# A minibinder for the SseB protein N-terminal domain-containing protein

This site poses two chemical problems at once. One part is a helical surface where leucines and methionines lie among charged and polar groups, so a partner must cover nonpolar atoms without stranding polar ones. The other is an exposed strand and its adjoining loops, which offer backbone hydrogen bonds to a chain in the right register.

The target is the SseB protein N-terminal domain-containing protein of an Erysipelotrichaceae bacterium. The 66-residue binder meets it with two helices and a short strand near its C-terminus. Nothing here is measured: all structures and binding effects are computed predictions.

Target sequence: MKKYTDSMDIRMDAKLDQLLSQRKAPLSEEGMNQVLRDLTMHLTGNTVFACAVYPKEEALSKIDIHAADIEKADVMQGNDNEKYFPVYTDIDHLKKAKPVLKIGEFIYLMDKQDILDFLNSNEKVAAAVANPMEDDLLLYRMQLQNMIQIGRDSQKR

Starting binder, the initial lead: MSDEEFAELIRRGSKFNVLLALIFAELREGEVEIDDAIDRARKRYRELAAQSGGGENYLRLRRAAQ

Backbone model:
Amino acid sequence: MKKYTDSMDIRMDAKLDQLLSQRKAPLSEEGMNQVLRDLTMHLTGNTVFACAVYPKEEALSKIDIHAADIEKADVMQGNDNEKYFPVYTDIDHLKKAKPVLKIGEFIYLMDKQDILDFLNSNEKVAAAVANPMEDDLLLYRMQLQNMIQIGRDSQKR
Amino acid sequence: MSDEEFAELIRRGSKFNVLLALIFAELREGEVEIDDAIDRARKRYRELAAQSGGGENYLRLRRAAQ
Repeated sequence: MKKYTDSMDIRMDAKLDQLLSQRKAPLSEEGMNQVLRDLTMHLTGNTVFACAVYPKEEALSKIDIHAADIEKADVMQGNDNEKYFPVYTDIDHLKKAKPVLKIGEFIYLMDKQDILDFLNSNEKVAAAVANPMEDDLLLYRMQLQNMIQIGRDSQKR
Repeated sequence: MSDEEFAELIRRGSKFNVLLALIFAELREGEVEIDDAIDRARKRYRELAAQSGGGENYLRLRRAAQ
């Protein structure tokens, strides 16, 4: 996973954000099926999320880090008494939720495998949640595993 | 994923998130096309929700103070 800096001119996943917005509208069954189709197909592809984490001190000099290089992250609390790792479809959603980063906290671009590896190293966290308190897309370990494998199988064709 | 794991997800919230998780499971396990996976996921959701006494519980999140 790569550290994000404001000097990076990256376009985040506008399509994913659009699809998540569409599912909130009152939709017919056919309309919801179309959103489910598009979202399912999109999530099996290359998806990258903006994430705020605290890297281990020895990782601060690295260009690229892995989930094992993360000391901790600030998590969300659910009304189910579970903890959720916040991930964001773009930098604007992250900055809206977290306008000021804490000391030692940095933004990294994490793909689905990076997020899965983080969850597997942090068993007290139930899932990742994309755009929490707005879209609330839940990304459980088993769901991430399935997304990755389906995308991998598609590429073999 | 087992039926018990899906039943626990139904009890925790969002029908949308559970349907999406079931669709990925059907695609992975059944090697079926997306429209068939959606149909199977909706059927499986209805069966599991009926068994669990489930309603539409929405997960609500807040920042942890820990």

Design 1. The edit R62→W falls in the binder's strand, where arginine lies against target Q77 and pairs with its backbone. As a result of the edit, predicted affinity holds. Tryptophan keeps the backbone bond and also covers target G78 and N79. The pairing, which either residue can supply, probably matters more than the side chain.

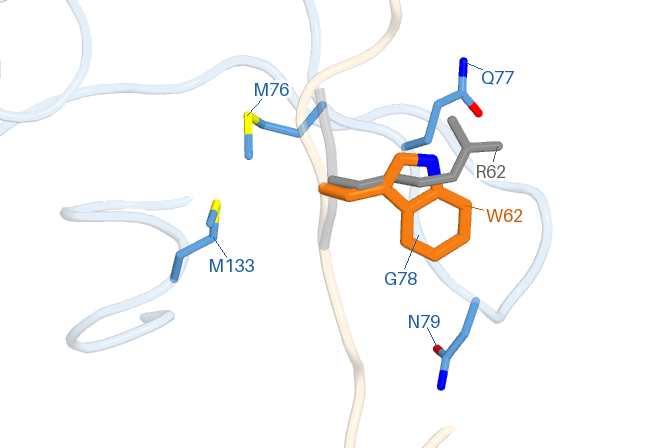
R62→W beside target Q77, G78 and N79, with the old side chain gray, the new one orange and target residues blue. Only one of the repeated predictions is pictured each time, with dashes for its possible hydrogen bonds; some don't hold up in repeat predictions, and the text doesn't count them.

Design 2. I34→L alters a residue of the binder's second helix that rests on target R37 and T40. Compared with the current lead, the variant's predicted binding is equivalent. Leucine retains both contacts and reaches target M41, so the two isomers appear to cover this surface about equally well.

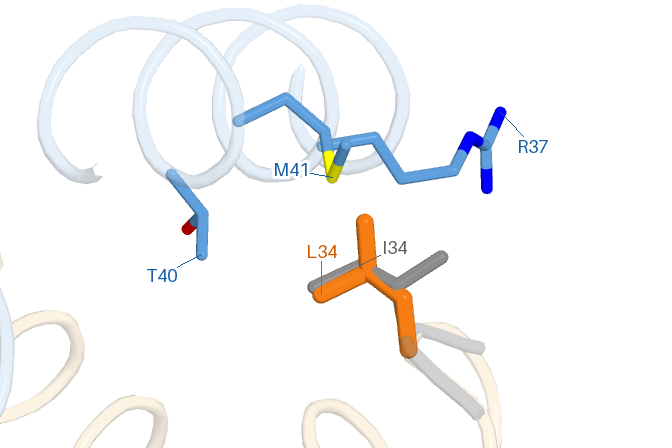
I34→L with target R37, T40 and M41.

Design 3. L61→I changes a strand residue seated among target M76, Y84, V129 and P132. In the model, the edit neither helps nor hurts binding. Isoleucine keeps the first three neighbors and exchanges P132 for D136. This largely nonpolar patch seems indifferent to where the side chain branches.

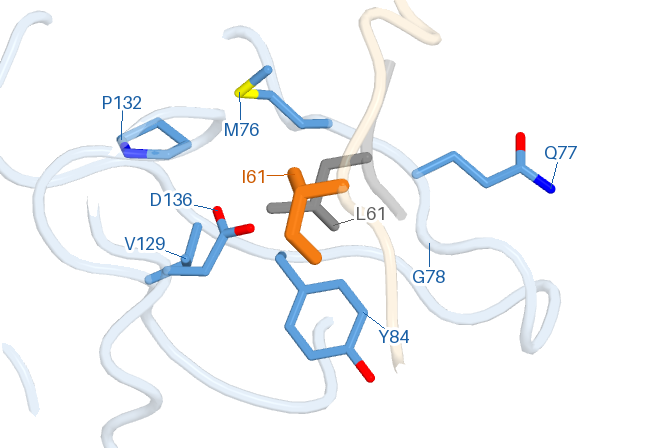
L61→I among target M76, Y84, V129, P132 and D136.

Design 4. L61→A shortens the same leucine, which contacts target M76, Y84, V129 and P132. On this prediction, binding would be no different. Alanine gives up the patch and only grazes target N79, while binder R60 gains a salt bridge to target D136. That bridge may compensate, or the leucine may contribute less than its contacts suggest.

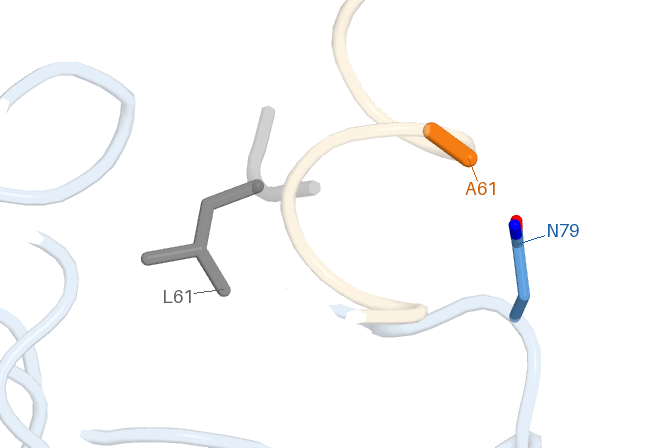
L61→A near target N79, with the old binder laid onto the new pose.

Design 5. A21→R lengthens a residue of the binder's first helix that touches target Q143. In this variant, the binder's predicted hold on the target is stronger, and it becomes the current lead. Arginine lies against target Y140, an aromatic partner suited to its long chain and flat charged tip. Elsewhere, binder L9 moves from Y140 to target K24, binder R12 trades a salt bridge with target E82 for a hydrogen bond to the K24 backbone, and binder K15 meets target M32. The gain may owe as much to this reseating as to the arginine's own contact.

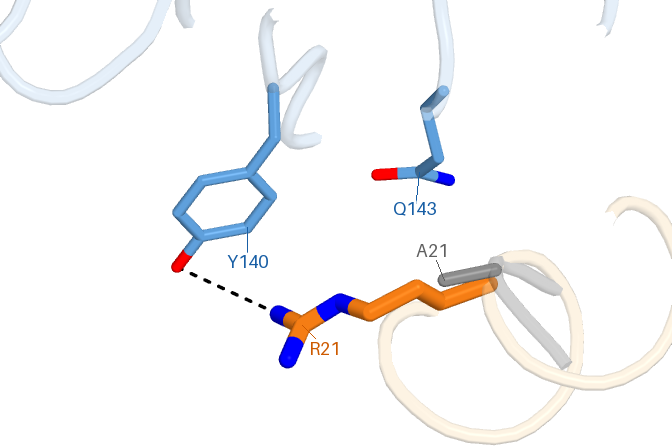
A21→R with target Y140 and Q143.

Design 6. With R21 carried forward, L27→I alters a first-helix residue that leans on target I150. The model expects binding to hold. Isoleucine touches the same partner, suggesting that either aliphatic shape serves for this nonpolar contact.

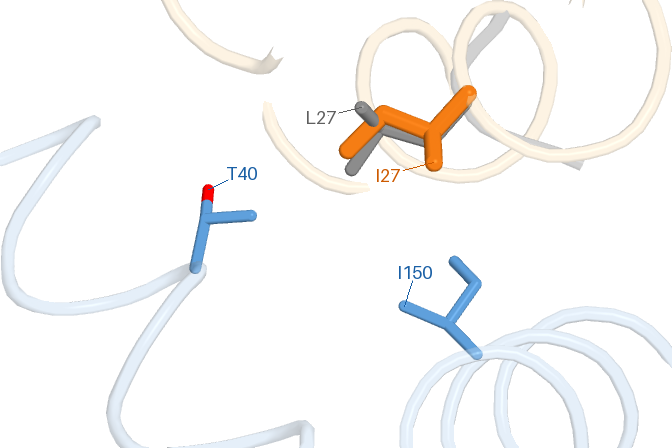
L27→I with target T40 and I150.

Design 7. A64→S adds a hydroxyl just past the binder's strand, where alanine in the current lead only brushes target V75, M76 and Q77. With this edit, computed affinity stays about level. Serine forms a hydrogen bond to the V75 backbone, but near a chain end such a bond may do little more than replace one to water.

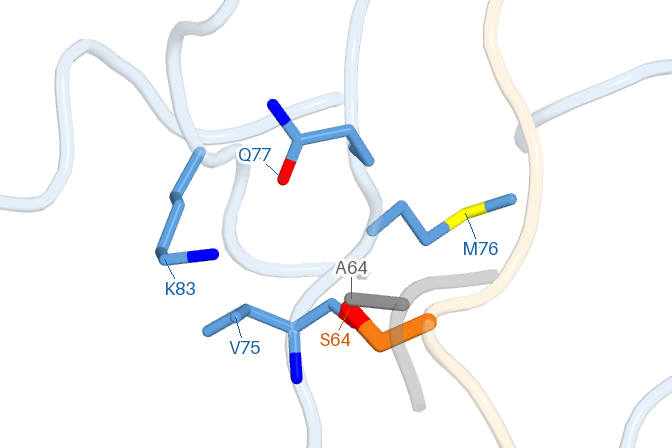
A64→S beside target V75, M76 and Q77.

Design 8. L9→D places an acid in the first helix, where leucine touches target K24. Set against the current lead, the variant's modelled binding is comparable. Aspartate finds no lasting partner, despite the lysine's opposite charge. The leucine contact is probably peripheral.

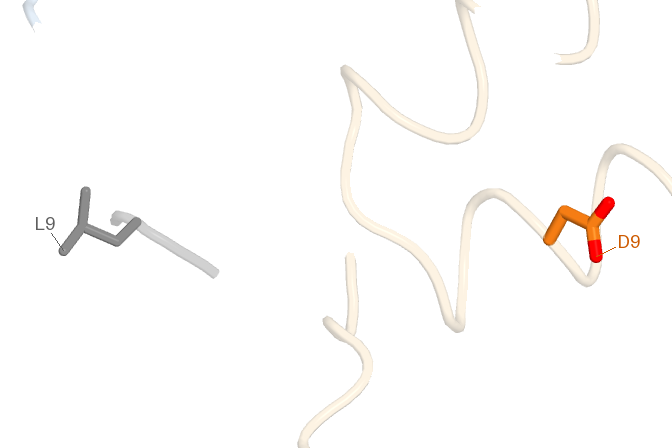
L9→D, with the old binder laid onto the new pose and no target residue near enough to draw.

Design 9. G13→V adds a side chain to the first helix, where glycine makes only glancing contact with target R23. The edit is predicted to help binding, and this design becomes the current lead. Valine packs against R23, while binder R12 gains target A25 and binder L61 gains target M76. Valine plausibly fills space beside the arginine's hydrocarbon stem, and replacing a flexible glycine may also steady the helix.

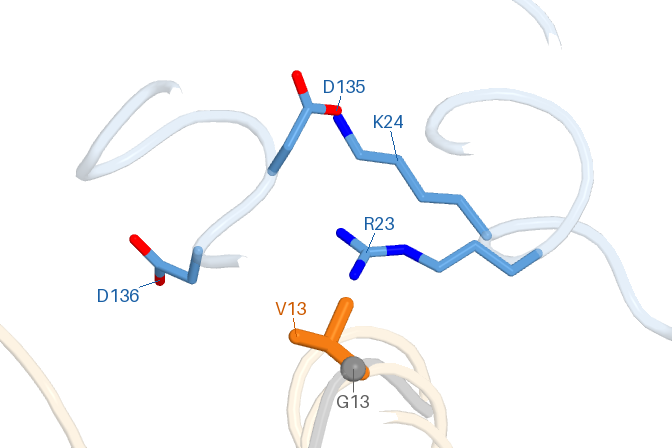
G13→V with target R23, K24, D135 and D136.

Design 10. On the lead carrying V13 and R21, F16→T replaces a first-helix ring surrounded by target R23, L27, M32, V35, L36 and L39. The prediction leaves binding much as it was. Threonine still touches M32 and L36, and both it and binder N17 form hydrogen bonds to R23, while binder V13 shifts to target K24. The new polar bonds may offset the lost nonpolar cover.

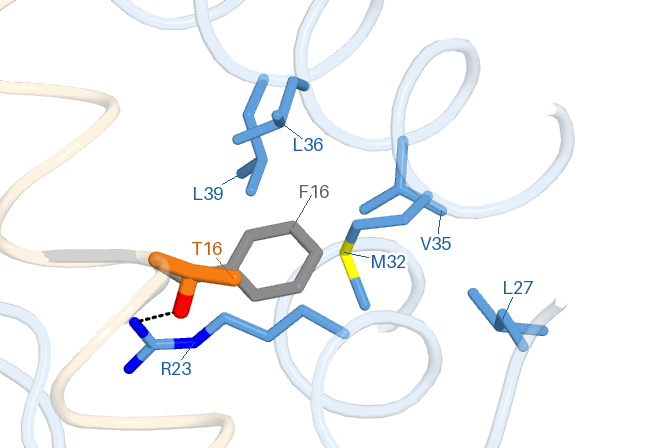
F16→T among target R23, L27, M32, V35, L36 and L39.

Design 11. I34→L returns on the current lead, whose second-helix isoleucine now touches target M41 as well as R37 and T40. The binder's computed grip is essentially unchanged. Leucine makes the same three contacts, again suggesting that the isomers are interchangeable here.

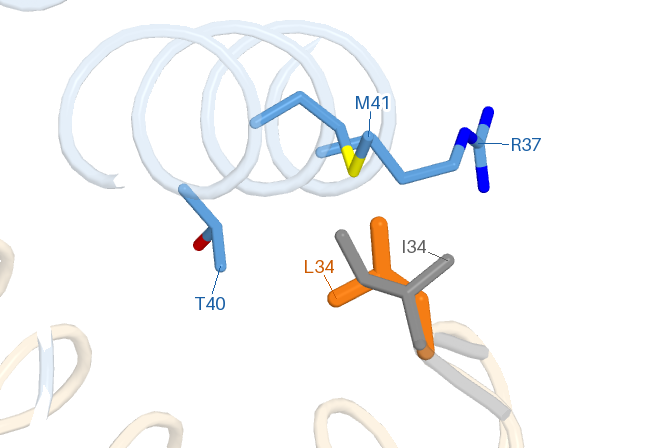
I34→L against target R37, T40 and M41.

Design 12. R28→A trims a first-helix arginine that lies against target N146 and forms a hydrogen bond with it. The model expects binding to remain steady. Alanine still touches N146 without the bond, which probably earns little because water can satisfy both partners.

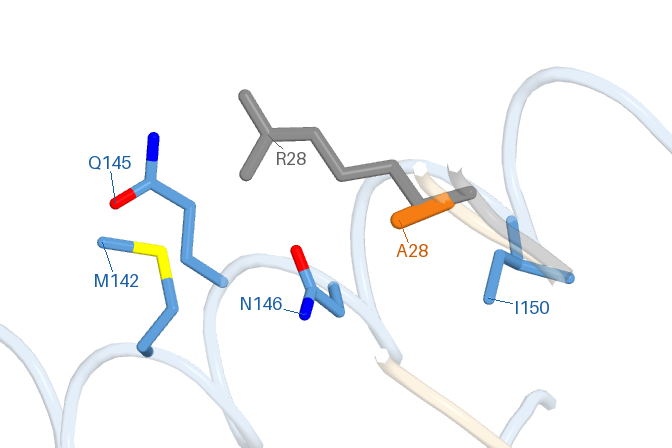
R28→A near target Q145, N146 and I150.

Design 13. L59→F puts a ring in the loop before the binder's strand, where leucine contacts target Y84 and L138. Predicted affinity holds as a result. Phenylalanine keeps both and adds target D136. Further along, binder L61 gains target P132 and M133, but binder A64 loses its backbone bond to target V75. The larger residue seems to redistribute contacts without net benefit.

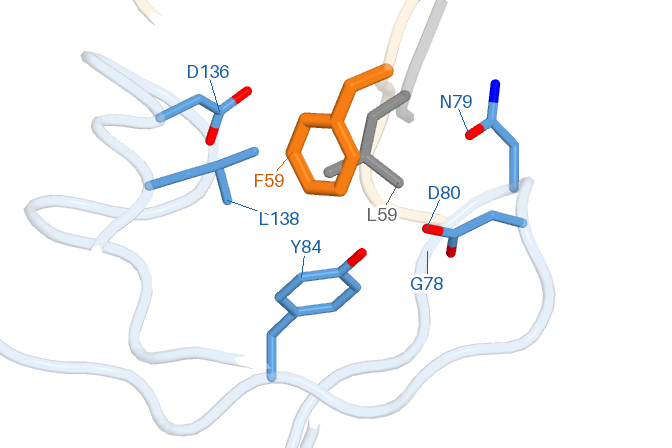
L59→F with target Y84, D136 and L138.

Design 14. R60→L removes a charge from the same loop, at a residue whose backbone makes hydrogen bonds to target N79. Against the current lead, the variant's predicted binding is on a par. Leucine preserves those bonds and adds packing on N79. As at binder position 62, the main chain appears to do the work.

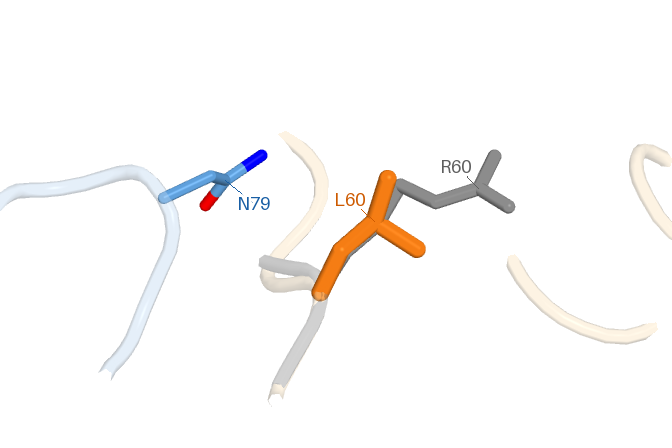
R60→L beside target N79.

Design 15. L19→N introduces an amide into the first helix, where leucine touches target L36. The computed effect on binding is neutral. Asparagine still reaches L36, although binder I38 loses its own contact with that residue. Position 19 may lie near enough to the edge of the nonpolar patch to accept a polar group.

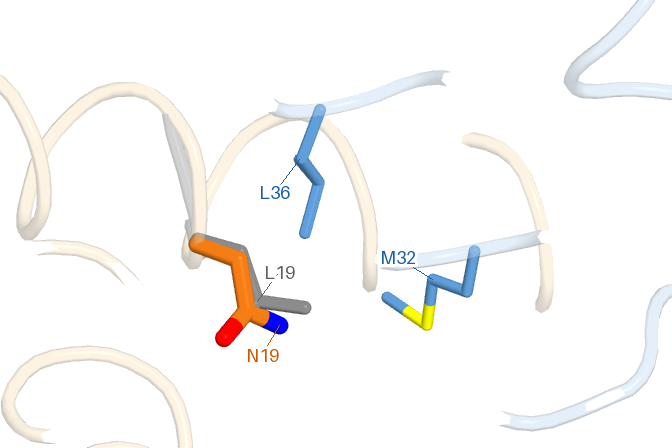
L19→N with target M32 and L36.

Design 16. A64→S is applied to the current lead, in which this alanine beyond the strand pairs with the backbone of target V75. On this prediction, the edit would make binding weaker, and it is not kept. Serine only skims V75 and M76, and binder L61 loses target M76. The strand's end may loosen, but designs 13 to 15 lose the same backbone bond without penalty, so the contacts explain little. Given design 7, serine's effect seems to depend on the surrounding pose.

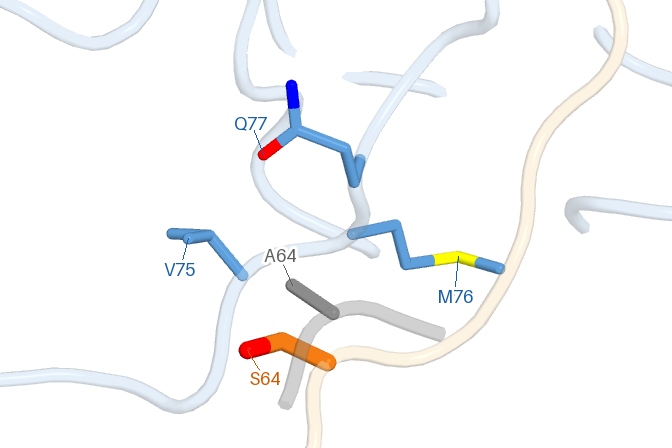
A64→S near target V75, M76 and Q77.

Design 17. R63→M substitutes an uncharged chain for a strand arginine that rests on target M76. The binder's modelled hold on the target is about the same. Methionine keeps that contact, and binder A64 picks up target Q77. A long, flexible chain seems to serve with or without a charge.

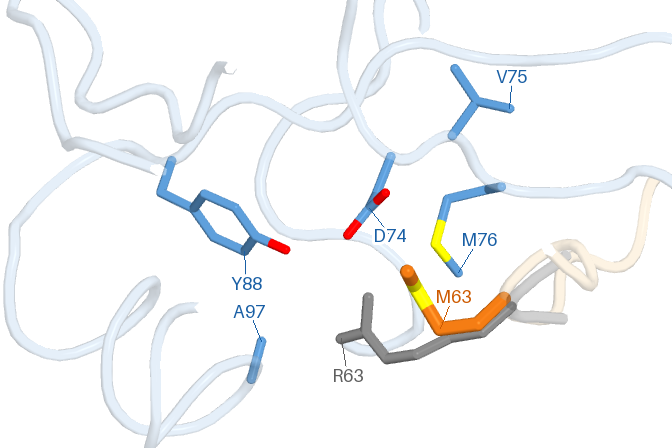
R63→M with target M76, Y88 and A97.

Design 18. F24→I replaces a first-helix ring set among target T40, L43, T44 and M147. The model expects binding neither to rise nor to fall. Isoleucine keeps M147 and turns toward target N146 and I150, while binder L20 moves from target L36 and L39 to T40 and L43. This repacking probably covers some of the surface the ring vacates.

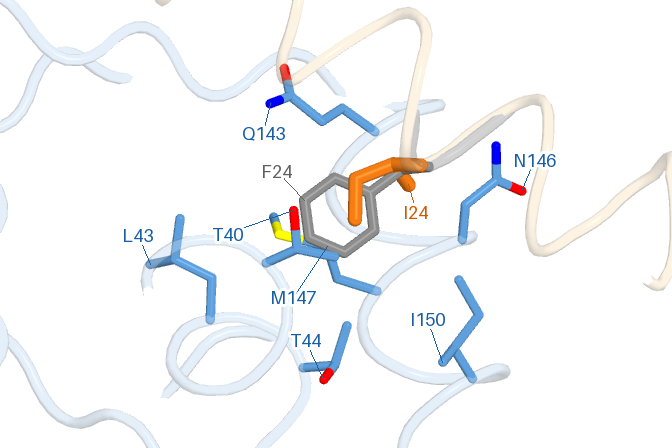
F24→I among target T40, L43, T44, N146, M147 and I150.

Design 19. I23→H puts a polar ring in the first helix, where isoleucine spans target L36 and T40. As a result, predicted affinity decreases, and the edit is dropped. Histidine forms a hydrogen bond to T40 but leaves L36, and binder L20 loses target L39. The new bond probably cannot repay the lost nonpolar packing and the cost of drawing histidine out of water.

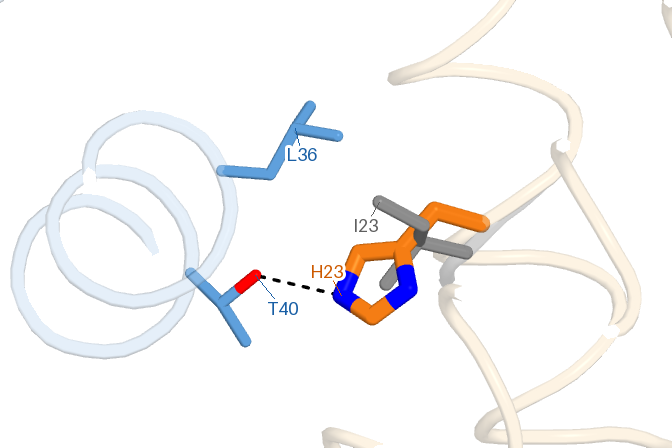
I23→H with target L36 and T40.

The best design overall is design 9, which carries G13→V + A21→R. Its predicted binding is far better than that of the starting binder, and its interface is modelled with confidence.

Final binder: MSDEEFAELIRRVSKFNVLLRLIFAELREGEVEIDDAIDRARKRYRELAAQSGGGENYLRLRRAAQ

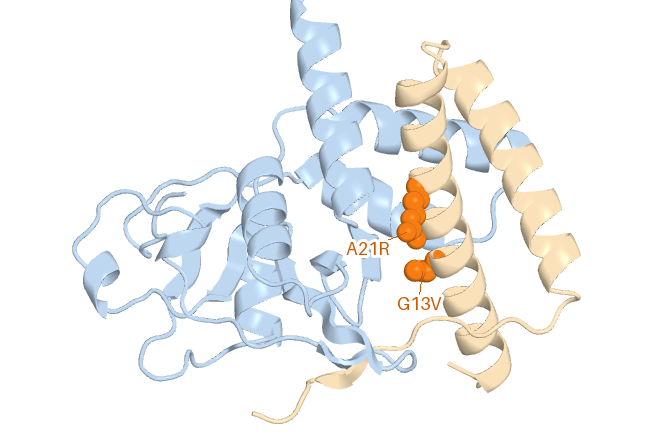
The final complex, with the target pale blue, the binder pale orange and the changed side chains at binder positions 13 and 21 as orange spheres.

The predictions favor a binder whose first helix lies closely along the target. Valine is preferred to glycine at binder position 13, against target R23, and arginine to alanine at position 21, against target Y140. Binder position 23 is better served by aliphatic isoleucine than by histidine over target L36 and T40. Binder F16, L20 and F24 cover the rest of this largely nonpolar face, although threonine at 16 or isoleucine at 24 is tolerated singly as contacts rearrange. Either leucine or isoleucine suits binder positions 27 and 34.

Along target residues 75 to 79, the modelled interface rests on backbone hydrogen bonds from binder positions 58, 60, 62 and 64. Side chains at 59 to 63 accept every replacement tried, and enlarging them brings no predicted gain. The predictions argue against histidine at binder position 23, against serine at 64 in the final setting, and against assuming that an added hydrogen bond will strengthen binding.